Mutations in a nanobody designed against YdgT

The target is the transcription modulator YdgT from Mixta.

Target sequence: MTTQDYLLKFRKVNTSESLEKLFDHLNYSLTDDQELMNMYRAADHRRAELVSGGRLFNLGEVPKSVWRYVI

Starting nanobody, numbered sequentially along the chain: QVQLVESGGGLVQAGDSLTLSCAASGRSVSTYAMGWFRQHPGKEREFVASILGIRDLTYYADSVKGRFTISRDDVKNMVYLQMNSLKPEDTAVYYCAASDSYRLPFVEEGYKYWGQGTQVTVSS

Computed backbone of the complex, before any changes:
Amino acid sequence: MTTQDYLLKFRKVNTSESLEKLFDHLNYSLTDDQELMNMYRAADHRRAELVSGGRLFNLGEVPKSVWRYVI
Amino acid sequence: QVQLVESGGGLVQAGDSLTLSCAASGRSVSTYAMGWFRQHPGKEREFVASILGIRDLTYYADSVKGRFTISRDDVKNMVYLQMNSLKPEDTAVYYCAASDSYRLPFVEEGYKYWGQGTQVTVSS
């Protein structure tokens, strides 16, 4: 699965709590390094969307100012 | 106190290879994420590569995939960036960085500790 595929999976949940539960499940279950990194990138992207009031961004288009609110 | 010191920069010709090193102290390079960023003249720093302590996961910017390799040596507490097939557009100051979490390993906002940078200049 690509980063976009994982992002669509993460967009099915709408709270930080549900996002982190899905992330933890995938982090335990995935064994392929490239899929793990694709999933990690998508999880961070979705964290940025959730801190932006649920606004959706295309991959690579999260405004730089948003990242400070994810940490 | 965490300190990062880059070395290995220099002037090279297009097509050459170069290895950057980052000596870390005050923290293990296997803790959370270590990353390489670069800054072109007049531009913001951009992500180059990262390596996570979990399973040695690595990630690369699209512009360097297949040409650059990040690695680390836990015994020497070093992080490396092997740069092959260098192009003039790779000319930048390269920074080593270390994070406080596994979040955001591919953006500069995820990194707390930074080196002073090492200049890489690729002539055509």

All structures and binding effects described here, however plausible, are computed predictions and have not been measured.

The first variant places aspartate at the binder's Tyr102, in CDR3, and the verdict is a predicted gain in affinity. Both side chains only graze the target's Tyr40, and the binder's Leu52 loses its contact with target Met37, so the contacts do not explain the improvement. Aspartate may simply suit a position where a large ring finds little to rest against. This variant becomes the incumbent, the best design so far and the basis for further mutation.

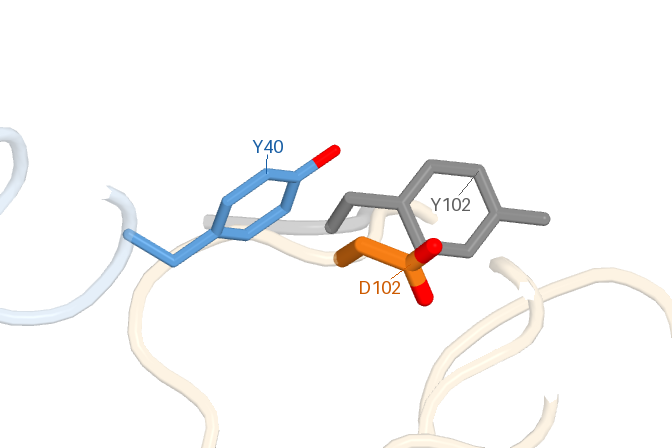
Aspartate in place of Tyr102 near target Tyr40, with the old side chain in gray, the new one in orange and the target in blue. Throughout, dashed lines are the polar contacts of just the one model drawn; the text goes by what most predictions agree on, which may be fewer bonds.

With tyrosine in place of Phe106 in CDR3, the binder is predicted to keep about the affinity of the incumbent. Phenylalanine lies against the target's Arg41, Asp44 and Trp67. Tyrosine stays against Arg41 and forms a hydrogen bond to Asp44 but leaves Trp67, and among other shifts the salt bridge from binder Glu108 to target Lys64 disappears. The gains and losses may cancel, and the mutation is not adopted.

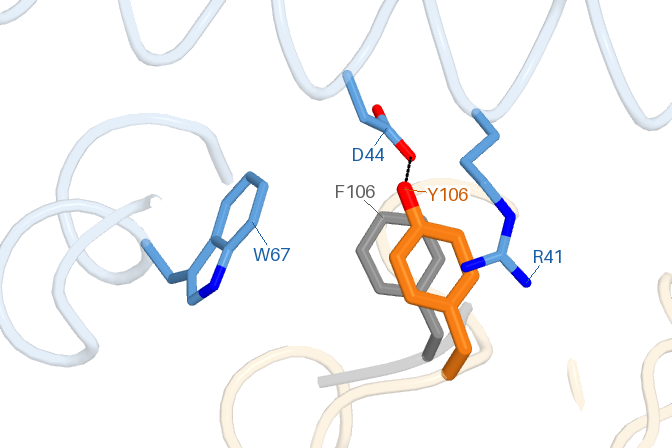
Tyrosine in place of Phe106, with target Arg41, Asp44 and Trp67.

A CDR3 variant with leucine in place of Asp102, glutamate in place of Arg103 and phenylalanine in place of Leu104 is expected to bind far less tightly than the incumbent. Arg103 had formed a salt bridge with target Glu20, while Leu104 had contacted target Asp44, Trp67 and Val70. The variant cannot be placed reliably on the target. Repulsion between the new glutamate and Glu20 is a plausible cause, but the three mutations cannot be judged separately. None is retained.

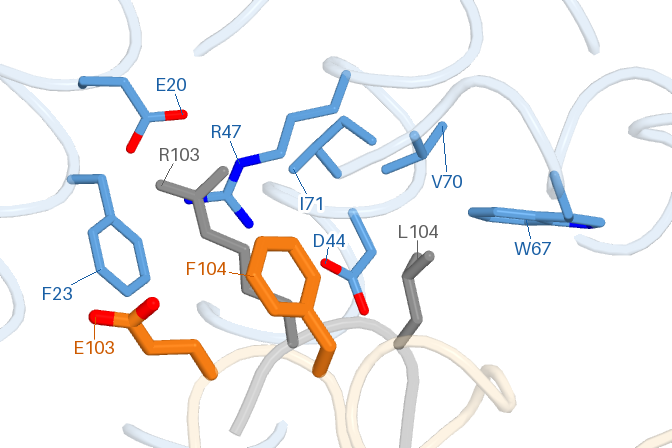
Phenylalanine in place of Leu104 and glutamate in place of Arg103, with target Glu20, Asp44, Arg47, Trp67 and Val70.

For lysine in place of the binder's Phe106, the verdict is a large loss of predicted affinity. The ring had covered target Arg41, Asp44 and Trp67, and no dependable binding mode emerges without it. Lysine could in principle pair with Asp44, but it lacks a flat face and would bring positive charge near Arg41. Since tyrosine is tolerated, the position appears to favor an aromatic ring. The incumbent stands.

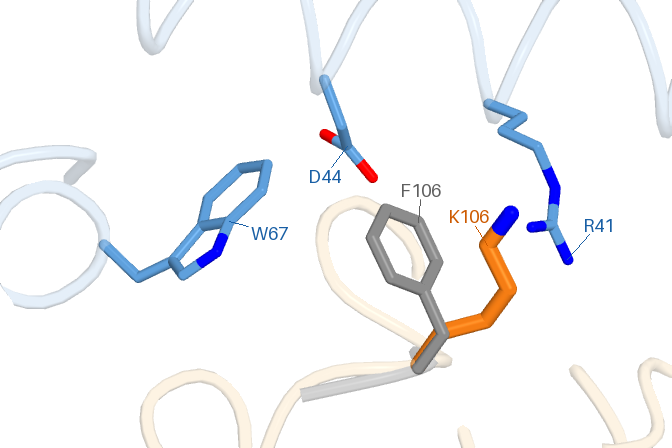
Lysine in place of Phe106, with the variant overlaid on the earlier design's pose beside target Arg41, Asp44 and Trp67.

A CDR3 variant with tryptophan in place of Pro105, tyrosine in place of Phe106 and arginine in place of Val107 is predicted to gain a great deal of affinity. Proline had only brushed target Asp44, whereas tryptophan lies against target Met37 and Tyr40. Tyr106 contacts target Met37 and Arg41 and hydrogen bonds to Asp44, and Arg107 takes over valine's contact with target Trp67. Binder Asp102 also settles against Tyr40 and binder Arg103 against target Val70, although the salt bridges from binder Glu108 and Glu109 to target Lys64 are lost.

Burial of the broad indole ring against methionine and tyrosine is an attractive explanation, particularly as Tyr106 alone was neutral. No variant isolates Trp105, however, so the credit belongs to the combination. All three mutations are carried forward.

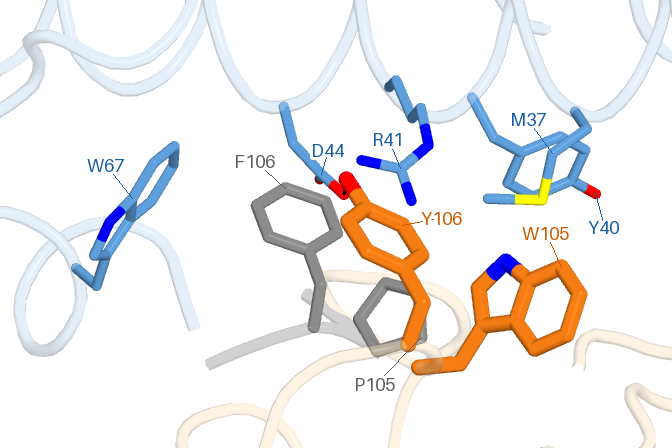
Tyrosine in place of Phe106 and tryptophan in place of Pro105, with target Met37, Tyr40, Arg41, Asp44 and Trp67.

With tryptophan in place of Gly53 in CDR2, the nanobody should, by prediction, bind more tightly than the incumbent. Glycine had no consistent contact, whereas tryptophan reaches target Tyr40. Nearby, binder Ile54 now meets target Leu36 and Tyr40, binder Leu52 leaves Tyr40, and binder Arg55 exchanges contacts with target Asn27 and Leu36 for a salt bridge to Asp33. The gain may come from both the added nonpolar surface and this rearrangement. Trp53 joins the incumbent.

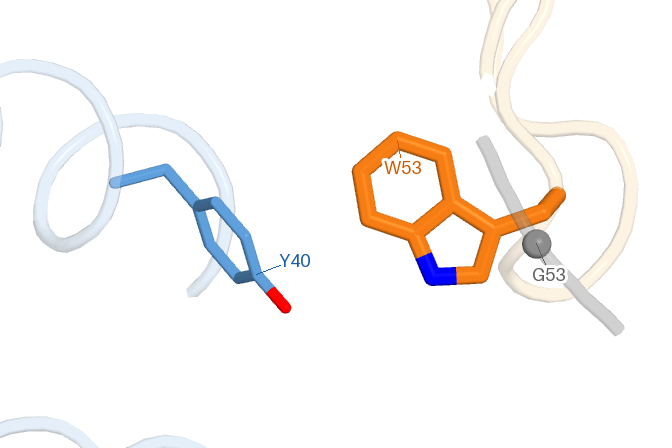
Tryptophan in place of Gly53, with target Tyr40.

Phenylalanine in place of Gly110 in CDR3 is evaluated next, and the computed verdict is a large loss. Glycine sits at the fringe of the interface, just reaching target Ile71, and the variant has no well-defined position on the target. There may be no room for a ring here, or the loop may need a backbone shape that glycine adopts more easily than other residues. Gly110 stays.

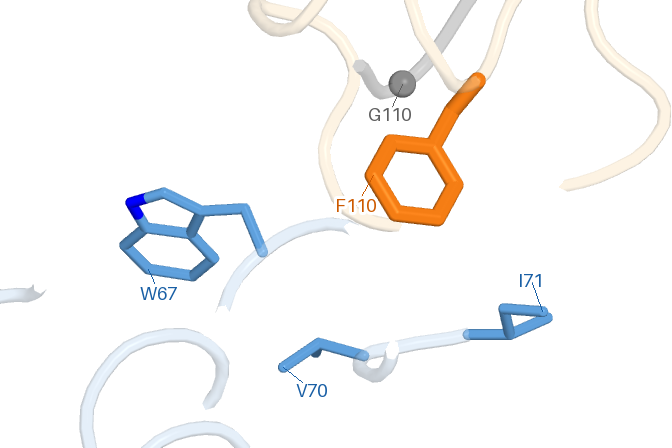
Phenylalanine in place of Gly110, with target Trp67, Val70 and Ile71.

The variant with tyrosine in place of Asp102, which restores the binder's starting residue, is predicted to lose affinity heavily. Either side chain contacts target Tyr40. With tyrosine, however, binder Trp53 leaves Tyr40 as Leu52 returns to it, and binder Arg103 no longer rests against target Val70. The larger residue may crowd the groups gathered around Tyr40. The result agrees with the first variant, and Asp102 is kept.

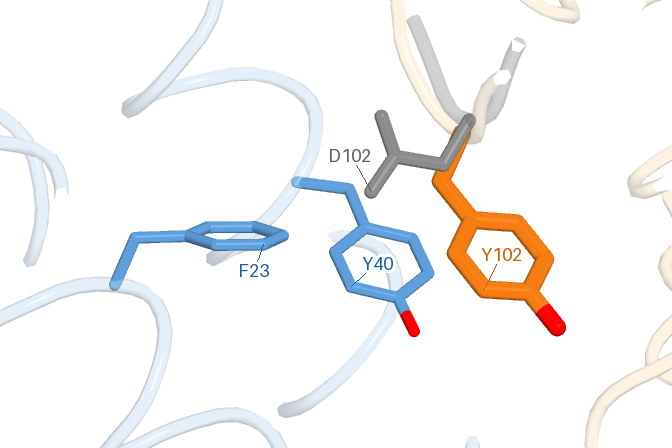
Tyrosine in place of Asp102, with target Phe23 and Tyr40.

With serine in place of Arg55 in CDR2, the nanobody is expected to bind much less tightly than the incumbent. Arginine forms a salt bridge with target Asp33, whereas the short, neutral serine makes no lasting contact. Binder Trp53 also loses target Tyr40, and binder Ile54 loses both Leu36 and Tyr40. This suggests that the charge pair helps hold the loop against the target helix. The incumbent is unchanged.

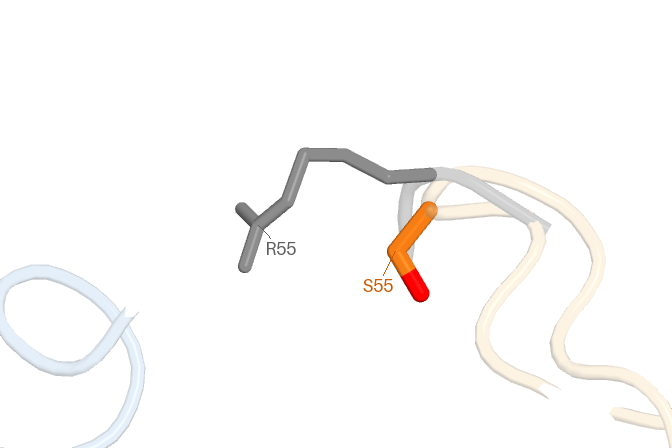
Serine in place of Arg55, with the old binder overlaid on the new pose and no target residue near enough to be drawn.

For isoleucine in place of Leu57 in CDR2, the predicted verdict is roughly neutral. Both isomers lie against target Asp33 and Met37, and no other contact changes. The site seems to accept a medium-sized aliphatic side chain with either pattern of branching. With no clear advantage to isoleucine, Leu57 remains.

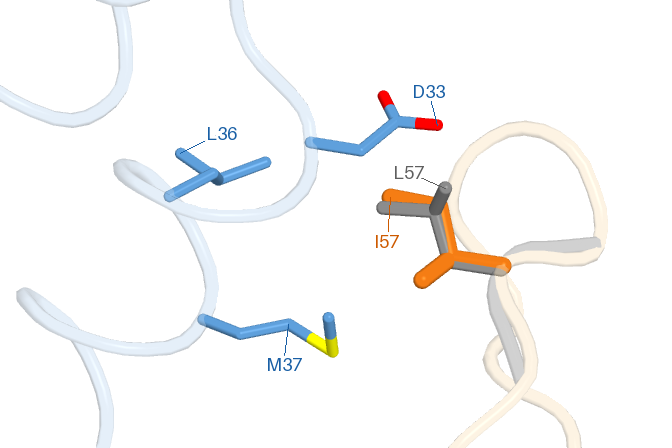
Isoleucine in place of Leu57, with target Asp33, Leu36 and Met37.

The variant with arginine in place of Tyr59 in CDR2 is predicted to suffer a large drop in affinity. Tyrosine contacts target Met37 and Arg41 and hydrogen bonds to the latter. Arginine keeps the Met37 contact but sets a positive charge beside Arg41, and binder Trp53 and Ile54 lose their hold on the target. Repulsion and the missing hydrogen bond probably outweigh the new bonds from binder Arg55 to the target backbone at Asn27 and Leu30. Tyr59 is retained.

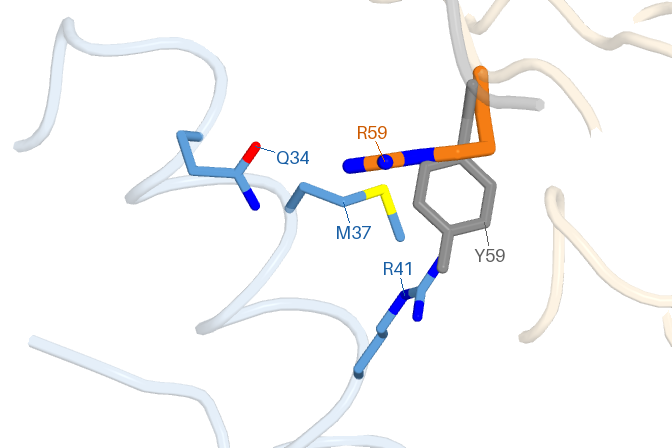
Arginine in place of Tyr59, with target Gln34, Met37 and Arg41.

With asparagine in place of the binder's Tyr106, modelled binding is far weaker than in the incumbent. Tyrosine rests on target Arg41 and Asp44 and hydrogen bonds to Asp44, whereas asparagine maintains no contact. In CDR2, Trp53 and Ile54 again come away from the target. Taken with the phenylalanine and lysine results, this implies that the reach and flat surface of a ring matter more here than the ability to form a hydrogen bond. The mutation is discarded.

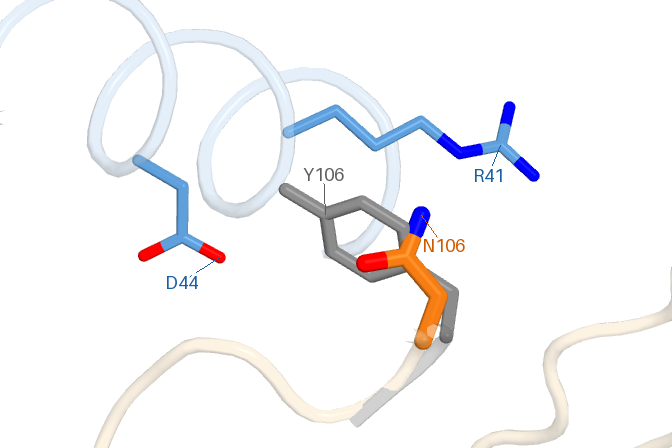
Asparagine in place of Tyr106, with target Arg41 and Asp44.

Glycine in place of the binder's Arg107 returns a verdict of large predicted loss. Arginine lies against target Trp67, as valine did before it, and the glycine variant yields no trustworthy complex. Removing the side chain presumably uncovers Trp67 and may also loosen CDR3. The result does not show that the positive charge itself is needed. Arg107 stays.

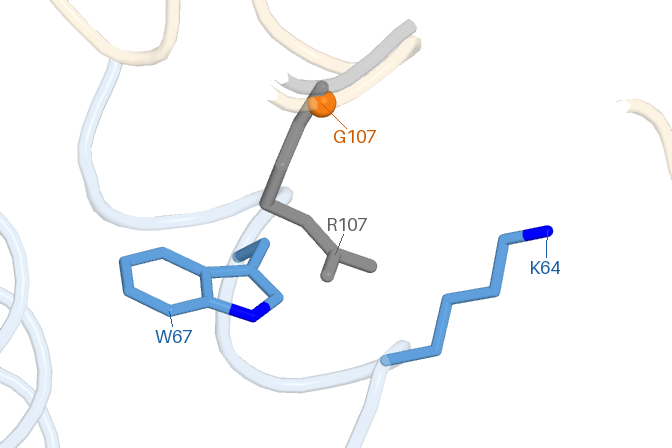
Glycine in place of Arg107, with target Lys64 and Trp67.

A variant with phenylalanine in place of Thr58 in CDR2, together with lysine in place of Asp102 and phenylalanine in place of Leu104 in CDR3, is predicted to lose much of its affinity. In the incumbent, Thr58 skims target Met37 and Asp102 contacts target Tyr40. Leu104 fits against target Asp44, Trp67 and Val70, with a hydrogen bond from its backbone to Asp44. The variant's placement is too uncertain to describe. Phe104 has now appeared in two unfavorable combinations and may be too bulky, but neither isolates it. All three mutations are dropped.

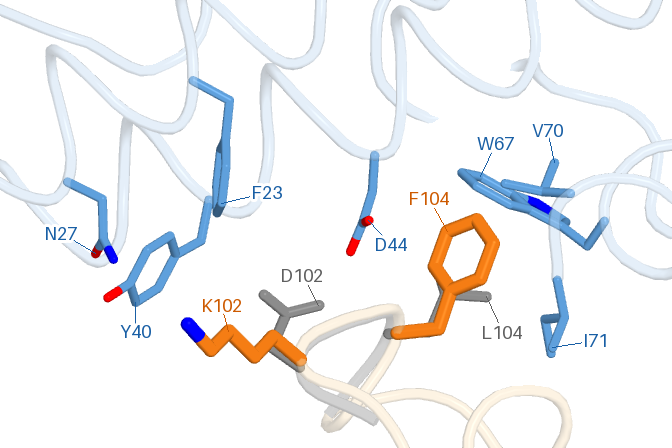
Phenylalanine in place of Leu104 and lysine in place of Asp102, with target Tyr40, Asp44, Trp67 and Val70 among the residues drawn.

With tyrosine in place of Arg103 in CDR3, the nanobody should bind far less tightly, according to the prediction. Arginine pairs with target Glu20, contacts target Arg47 and Val70, and hydrogen bonds to the Val70 backbone. No reliable bound arrangement is found with tyrosine, which cannot supply the salt bridge. Arginine's interactions thus appear to be worth the nearness of the like-charged Arg47, and it is kept.

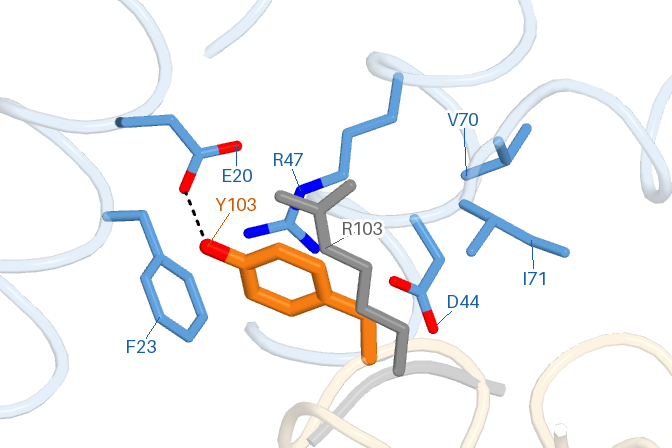
Tyrosine in place of Arg103, with target Glu20, Arg47, Val70 and their neighbors.

For methionine in place of the binder's Asp102, the verdict is a predicted loss. Methionine still contacts target Tyr40, but binder Ile54 leaves that ring and binder Leu52 moves onto it. As with tyrosine, a larger, uncharged residue seems to disturb the arrangement around Tyr40. Aspartate forms no salt bridge with the target, so the contacts leave open whether its size or its charge matters more. The incumbent stands.

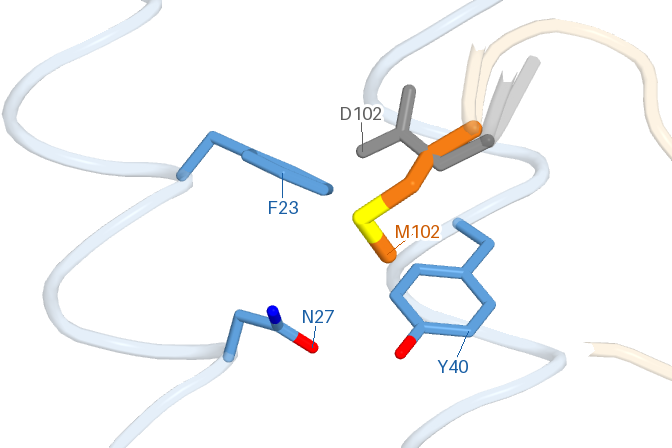
Methionine in place of Asp102, with target Phe23, Asn27 and Tyr40.

The best design overall carries Trp53, Asp102, Trp105, Tyr106 and Arg107. It is predicted to bind far more tightly than the starting nanobody, and its interface is modelled with confidence.

Final sequence: QVQLVESGGGLVQAGDSLTLSCAASGRSVSTYAMGWFRQHPGKEREFVASILWIRDLTYYADSVKGRFTISRDDVKNMVYLQMNSLKPEDTAVYYCAASDSDRLWYREEGYKYWGQGTQVTVSS

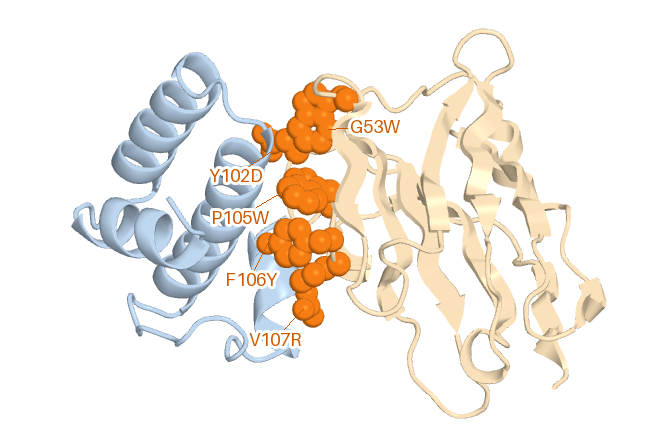
The whole final complex, with the target in pale blue, the binder in pale orange and the side chains that differ from the start as orange spheres.

The predictions favor a binder that covers the target's helical surface at Leu36, Met37, Tyr40 and Arg41 with aromatic and aliphatic side chains. CDR2 supplies Trp53, Ile54, leucine or isoleucine at 57, and Tyr59, while CDR3 supplies Trp105 and an aromatic ring at 106. Binder Leu104 and a side chain such as arginine at 107 cover target Trp67. Two binder arginines provide favored charge pairs, Arg55 with target Asp33 and Arg103 with target Glu20, and small residues are preferred at 102 (aspartate) and 110 (glycine). The predictions disfavor bulk at those two positions, positive charge beside target Arg41, removal of either paired arginine, and loss of the ring at 106 or the side chain at 107.